# Substitutions in a nanobody against a SUI1 domain-containing protein

The target is a SUI1 domain-containing protein from Dinophyceae.

Target sequence: MDFAGFEGGGGFDKSDADSNKVHIRMQQRNGRKSWTTVAGFPESVRLPKTGTVLAVDFDKILRALKKTFKTNGVLIKDAEHGSVIQLQGDIRKEVAEFLIEVTAIITKDKVMVHGA

Starting nanobody, numbered sequentially along the chain: QVQLQESGGGSVQAGGSLRLSCVASGSLSSFLFLDWYRQAPGKQRELVAGIASDGDIDYGDFVKGRFTISRDNAKNTVYLQMDSLKPEDTAVYYCAALRYRTERPNRRYWGHGTQVTVSS

The predicted pose of the binder on its target:
């Protein structure tokens, strides 16, 4: 089951900037409820062997996250910031592990989990 | 830049109603949170009501069912319907929006505020 793949080897260099990283944050409104946001997904990924570009299926990723973590979530599309997945609860670590290990659409070095 | 402009404030007798509006310069769908805050003289700013992008709604404990937050995405407008107003509700009411930013910390934008005065 393929959600998408990343081309290996290029993730950190200065020519690619932070646009190659997925950012996972926690956001609170008033200290009582928390949300986890996942942003910075590329709209498409390049397969390592063929160079073929495949579109990332954000709706499929969102559905899998909601089912796996039994929580509510939405996909936010923003012309400046791209697609953002928002989930209820503080599940930053769990989401990172899911994206890296289960979906395999991103490697650990391309994920930033922001704390505090 | 995001701009937020409140309207609908004014003076009303206790027990009365007001409807506040907040118009955003950009699409409401780009914000994580759309909130109303208030600040009375000598007090800290406090959450009145908020609506998250997933539709989750939260109210300050003092609201006790008297206020209702809503939005109209086609008009880029957030509303606060305030019923059964009390003198204690006298404050400047602020619209606020939290916008996601991928590579930078999320940013909260504030409107200029609208005065609500409730006389006994």
């Amino acid at each position: 089951m393929d959600f998408a793949g990343f081309e290996g080897g290029g993730g950190f260099d200065k020519s690619d900037a932070d646009s190659n990283k997925v950012h996972i944050r926690m956001q609170q409104r008033n200290g009582r409820k928390s949300w986890t946001t996942v942003a910075g997904f590329p709209e498409s990924v390049r397969l390592p062997k063929t160079g073929t570009v495949l579109a990332v299926d954000f709706d499929k990723i969102l559905r899998a996250l909601k089912k796996t973590f039994k929580t509510n979530g939405v996909l936010i599309k923003d012309a400046e910031h791209g697609s953002v997945i928002q989930l209820q609860g503080d599940i930053r670590k769990e989401v990172a592990e899911f994206l890296i290990e289960v979906t395999a659409i991103i490697t650990k070095d391309k994920v930033m989990v922001h704390g505090a | 830049q995001v701009q937020l402009q409140e309207s609908g404030g004014g003076s009303v007798q206790a027990g009365g109603s007001l409807r506040l509006s907040c118009v955003a310069s950009g699409s409401l769908s780009s914000f994580l949170f759309l909130d109303w805050y208030r600040q009375a003289p000598g007090k800290q700013r406090e959450l009145v009501a908020g609506i998250a992008s997933d539709g989750d709604i939260d109210y300050g404990d003092f609201v006790k069912g008297r206020f209702t937050i809503s939005r109209d995405n086609a008009k880029n407008t957030v509303y606060l319907q305030m019923d059964s107003l009390k003198p204690e509700d006298t404050a400047v009411y602020y619209c606020a929006a939290l916008r996601y930013r991928t590579e930078r910390p999320n940013r909260r934008y504030w409107g200029h505020g609208t005065q609500v005065t409730v006389s006994s």

All structures and binding outcomes here are computed predictions, not laboratory measurements.

## T102G

On the matter of T102G, predicted binding is essentially unaffected. This CDR3 residue hydrogen-bonds to target R25 through its backbone, which glycine can do too. The threonine side chain therefore seems dispensable, but with no clear gain, the starting design remains the template for the next mutant.

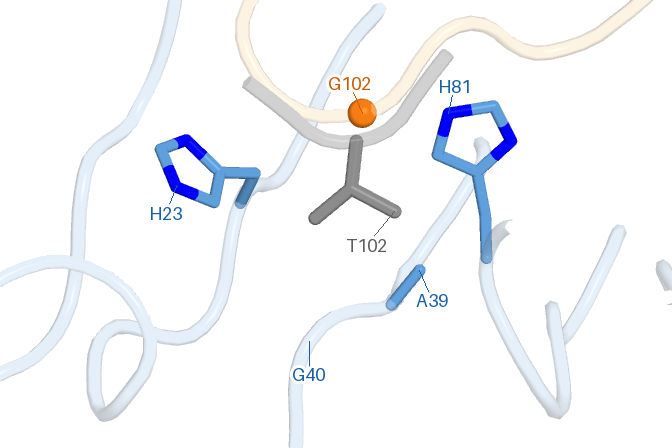
T102G near target H23, A39, G40 and H81, with the old side chain gray, the new one orange and target residues blue. In every panel, a dashed line is a polar contact in that particular model; the text follows the consensus of the predictions, so the two can differ.

## Y100E

Y100E leaves the nanobody a stronger predicted binder. The CDR3 tyrosine lies against target T37, A39 and V84. Glutamate still touches the latter two, while adding a hydrogen bond to T37 and a salt bridge to target R25. Pairing with that positive charge probably explains the gain. This mutant becomes the template.

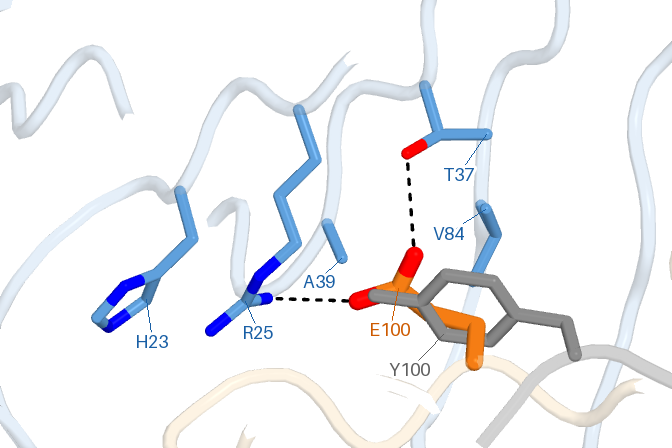
Y100E with target R25, T37, A39 and V84.

## D54T

As a result of D54T, predicted affinity decreases sharply. In CDR2, aspartate hydrogen-bonds to target W35 and Q88, whereas threonine only rests against target G73 and V74. Losing those bonds may be costly in this template, even though binder D58 gains salt bridges. The substitution is not carried forward.

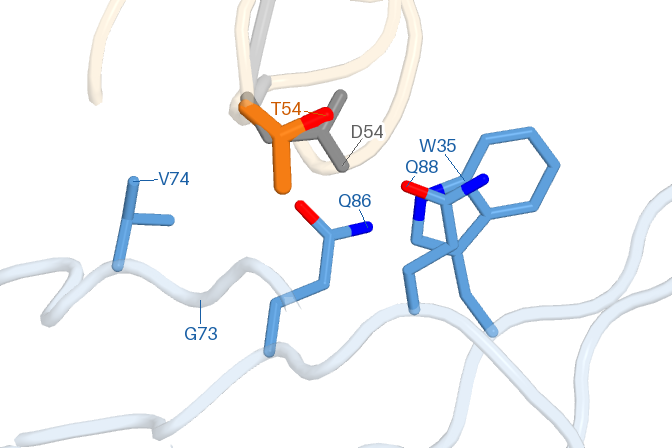
D54T with target W35, G73, V74 and Q88.

## L34P and R101F

With L34P and R101F, predicted binding suffers badly, and the template stands. Binder L34 in CDR1 has no lasting target contact, and R101 in CDR3 only grazes target H81. The mutant cannot be placed reliably, so there are no new contacts to read. Proline might distort the backbone supporting CDR1, but either substitution could be responsible.

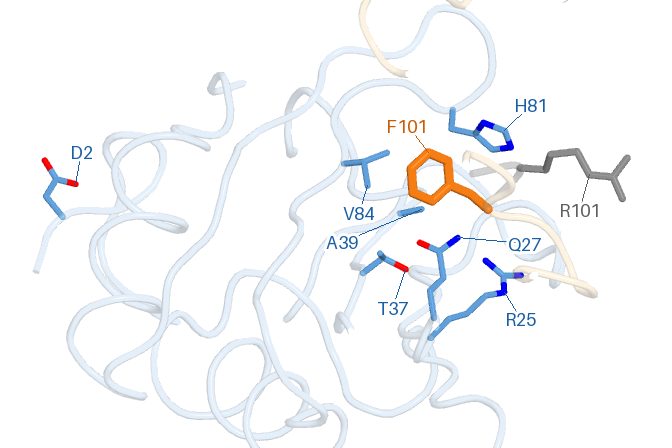
R101F with target R25, A39, H81 and V84.

## I51V, R101H and T102R

Together, I51V, R101H and T102R leave a weaker predicted binder, which is set aside. In CDR2, position 51 loses its backbone hydrogen bond to target R29. In CDR3, H101 settles against target H81, while R102 touches target G40 but gives up threonine's bonds to target R25 and H81. Binder R99 also loses its salt bridge to target E80. The added packing apparently cannot repay these polar losses.

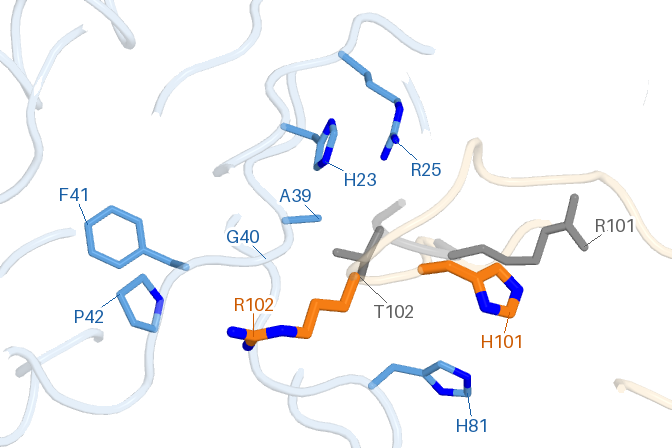
T102R and R101H with target R25, G40 and H81.

## D58E

After D58E, predicted affinity roughly holds. The CDR2 aspartate hydrogen-bonds to target N30 and pairs with target R32; the longer glutamate pairs with target R29 instead. This basic stretch seems to offer an acid more than one partner. The template keeps D58.

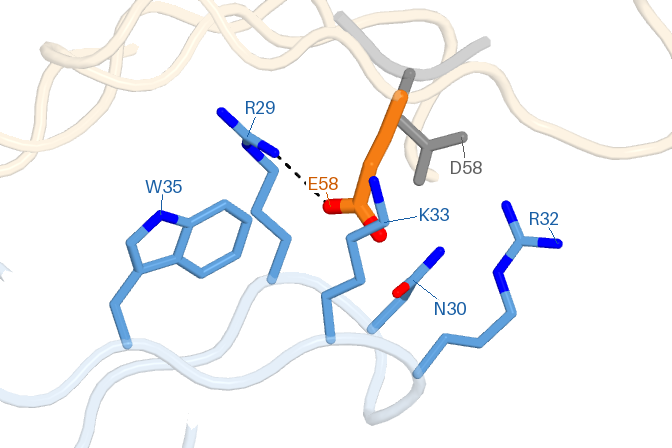
D58E with target R29, N30, R32 and K33.

## N106T

In the case of N106T, predicted binding suffers. Either CDR3 side chain sits against target Q27, so that contact does not explain the result. The cost may lie elsewhere in the loop: binder T102 loses its bonds to target R25 and H81, and binder R99 its bridge to target E80. The template is unchanged.

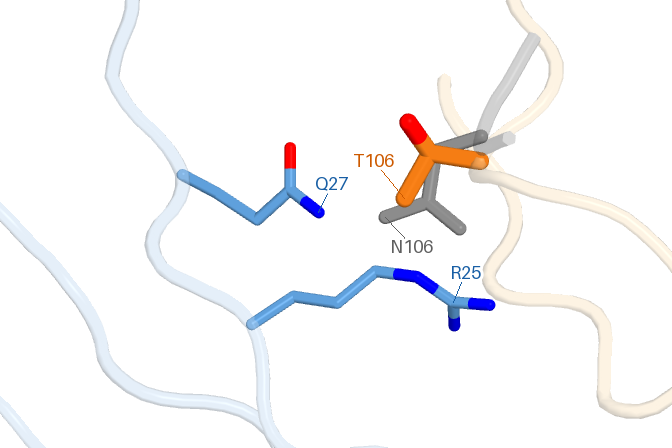
N106T with target R25 and Q27.

## S53I, D58N and E100G

S53I, D58N and E100G leave a much weaker predicted binder, with no trustworthy placement, and are dropped. Isoleucine lacks the hydroxyl of CDR2's S53, a residue that hydrogen-bonds to target Q86. The other substitutions remove the charges that pair with target R32 and R25. Any of these losses could matter.

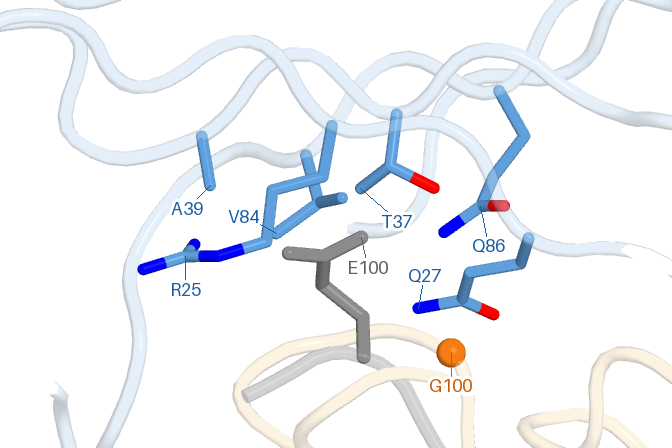
E100G with target R25, T37, A39 and V84.

## R101K

As a result of R101K, predicted affinity falls steeply, so the template keeps arginine. Lysine preserves the charge and makes fuller contact with target H81. However, binder L98, R99 and T102 lose interactions with target Q27, E80 and H81, respectively. Even a conservative substitution, it seems, can unsettle the surrounding loop.

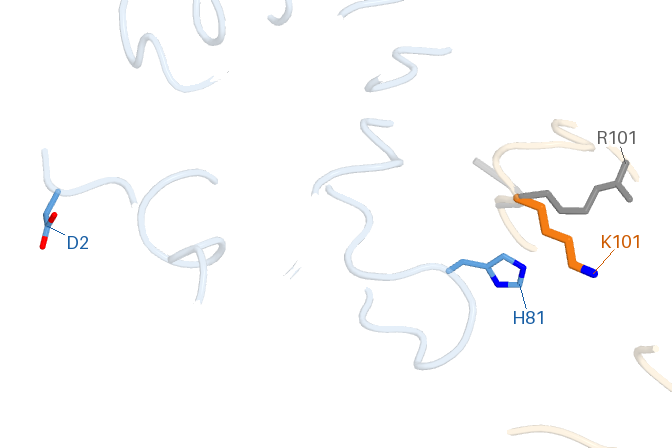
R101K with target D2 and H81.

## D54A, E100Y and R107K

With D54A, E100Y and R107K, predicted binding suffers greatly, and none is kept. Alanine gives up hydrogen bonds to target W35 and Q88, though its backbone gains one to target Q86. Restoring tyrosine forfeits the bridge to target R25 and the bond to target T37, a likely part of the cost. Neither residue at CDR3 position 107 makes persistent target contact.

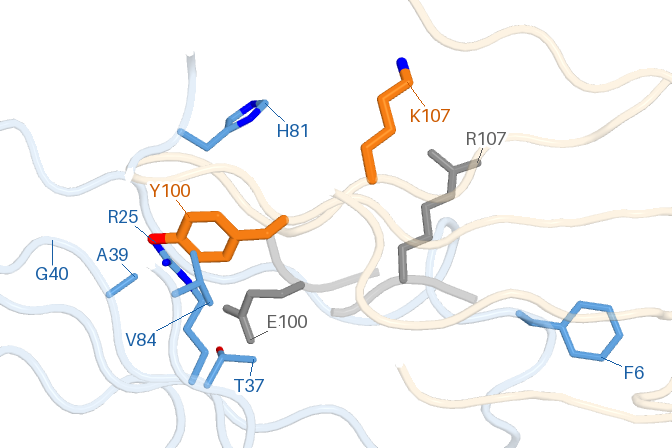
E100Y and R107K with target R25, T37, H81 and V84.

## R101H, E103W and P105R

R101H, E103W and P105R, all in CDR3, leave a weaker predicted binder. Histidine gains a backbone hydrogen bond to target R25, and arginine reaches target F12, but tryptophan loses glutamate's bond to the backbone of target S19. Binder R99 also loses its salt bridges to target D78 and E80, which may outweigh the gains. The template stays.

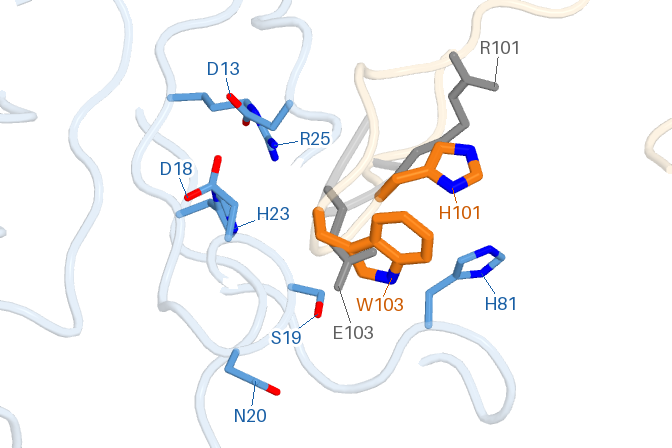
E103W and R101H with target D18, S19, R25 and H81.

## N106H

Following N106H, predicted affinity decreases greatly, and the mutant is discarded. The template's asparagine lies against target Q27. A bulkier ring may fit poorly there, but the modelled complex is too uncertain to show a cause.

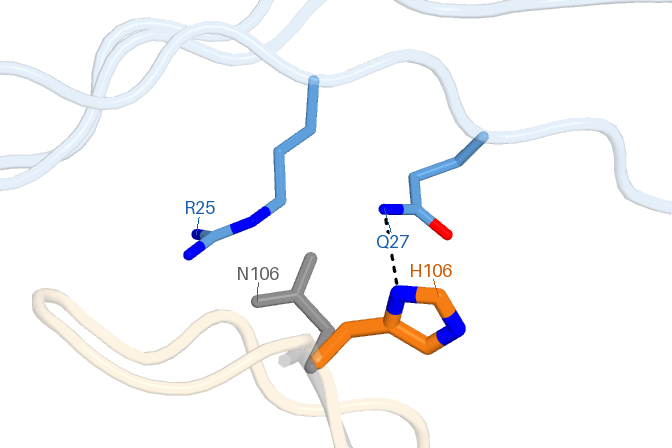
N106H with target R25 and Q27.

## I57T, T102G and P105G

On the matter of I57T, T102G and P105G, predicted binding improves greatly. In CDR2, I57 only brushes target K33, whereas T57 forms a backbone hydrogen bond to it. In CDR3, G102 keeps the backbone bond to target R25, and position 105 remains marginal. Binder L32 gains a backbone bond to target Q86, and binder D58 a bridge to target R29, although binder D54 and R104 lose bonds to target W35 and R25.

The glycines may let CDR3 settle differently, but T102G alone was about neutral earlier, and no single substitution can take the credit. All three enter the template.

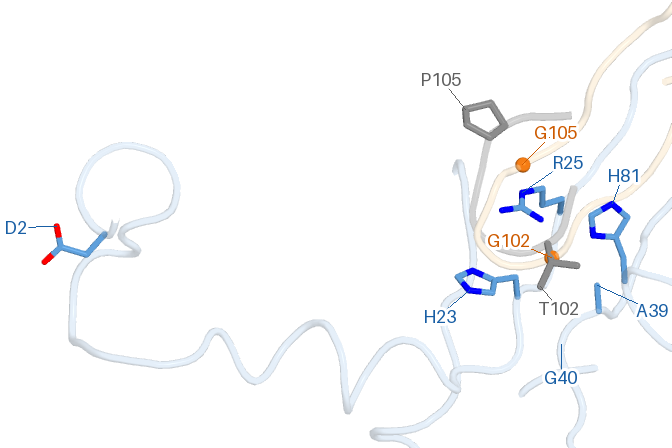
T102G and P105G with target H23, R25, A39 and H81.

## S53D, D58R and G102S

S53D, D58R and G102S leave a far weaker predicted binder that cannot be positioned with confidence, so the template stands. Arginine replaces an acid paired with target R29, making repulsion a plausible cause. Adding a charge beside the hydrophobic target I76, or restricting the backbone at binder position 102, could also contribute.

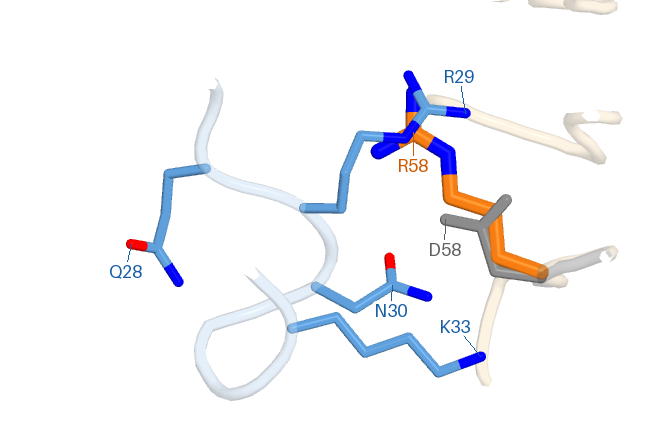
D58R laid onto the template's pose, with target R29, N30 and K33.

## D58K and E100W

As a result of D58K and E100W, predicted affinity drops sharply, and neither is retained. No dependable complex emerges, but the template suggests a reason: its acids at these positions pair with target R29 and R25. Lysine reverses one charge, and tryptophan replaces the other with a large neutral ring system.

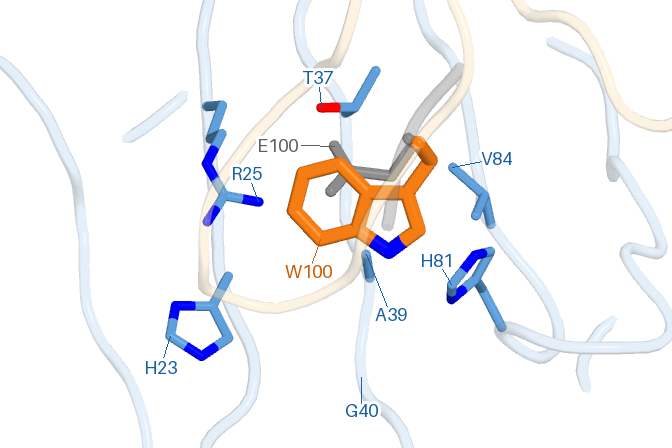
E100W laid onto the template's pose, with target R25, T37, A39 and V84.

## S53G and D54T

With S53G and D54T, predicted binding improves, and both are kept. Glycine gives up serine's contact with target I76 but hydrogen-bonds to target Q86 through its backbone. Threonine loses the bond to target Q88 and nestles against target W35, N72, G73 and V74. Binder D56 trades its bridge to target K33 for a hydrogen bond to target N72.

Recall that D54T alone was strongly unfavorable. A neighboring glycine may help threonine fit, but the template has also changed since then, so S53G cannot be credited alone.

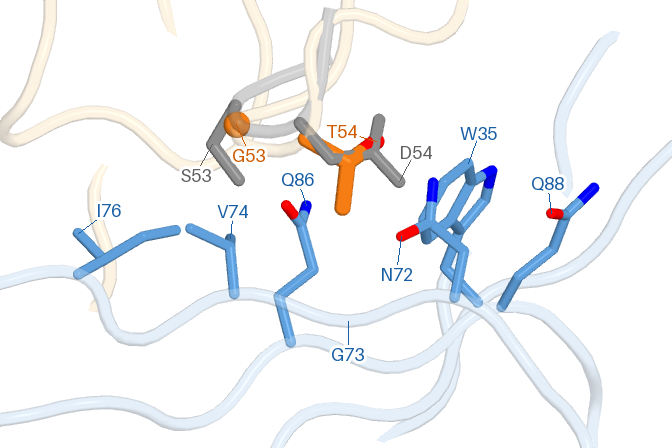
S53G and D54T with target W35, N72, G73, V74 and Q86.

## The final design and what the target wants

This last mutant is the best overall, predicted to bind far better than the start and with a confidently modelled interface. It carries S53G, D54T, I57T, Y100E, T102G and P105G.

Final sequence: QVQLQESGGGSVQAGGSLRLSCVASGSLSSFLFLDWYRQAPGKQRELVAGIAGTGDTDYGDFVKGRFTISRDNAKNTVYLQMDSLKPEDTAVYYCAALRERGERGNRRYWGHGTQVTVSS

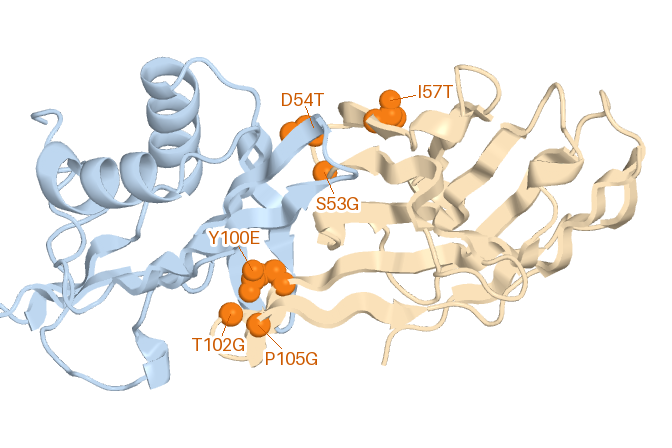
The final complex, with the target pale blue, the binder pale orange and side chains that differ from the start as orange spheres.

The predictions favor acids facing the target's arginines: binder E100 for target R25, binder D35 and D58 for target R29, and binder D61 for target R32. E100 has the clearest individual support, and either acid appears to serve at position 58. Conversely, binder R99 meets target D78 and E80, and every mutant seen to lose its E80 bridge fares worse.

Around these charges, binder L32 and F33 supply hydrophobic packing against target T37 and W35, respectively, and small residues at binder positions 52 to 54 fit against target W35, V74 and Q86. Backbone hydrogen bonds come from binder L32, G53, T57 and G102. The three new glycines and two new threonines are favored only as parts of combinations.

The predictions argue against replacing binder R101 or N106, despite their modest contacts. They also disfavor combinations that remove the acid at position 58 or 100, or put proline at 34. Position 54 depends on context: threonine is favored there only in the design that also has G53 and the remodelled loops.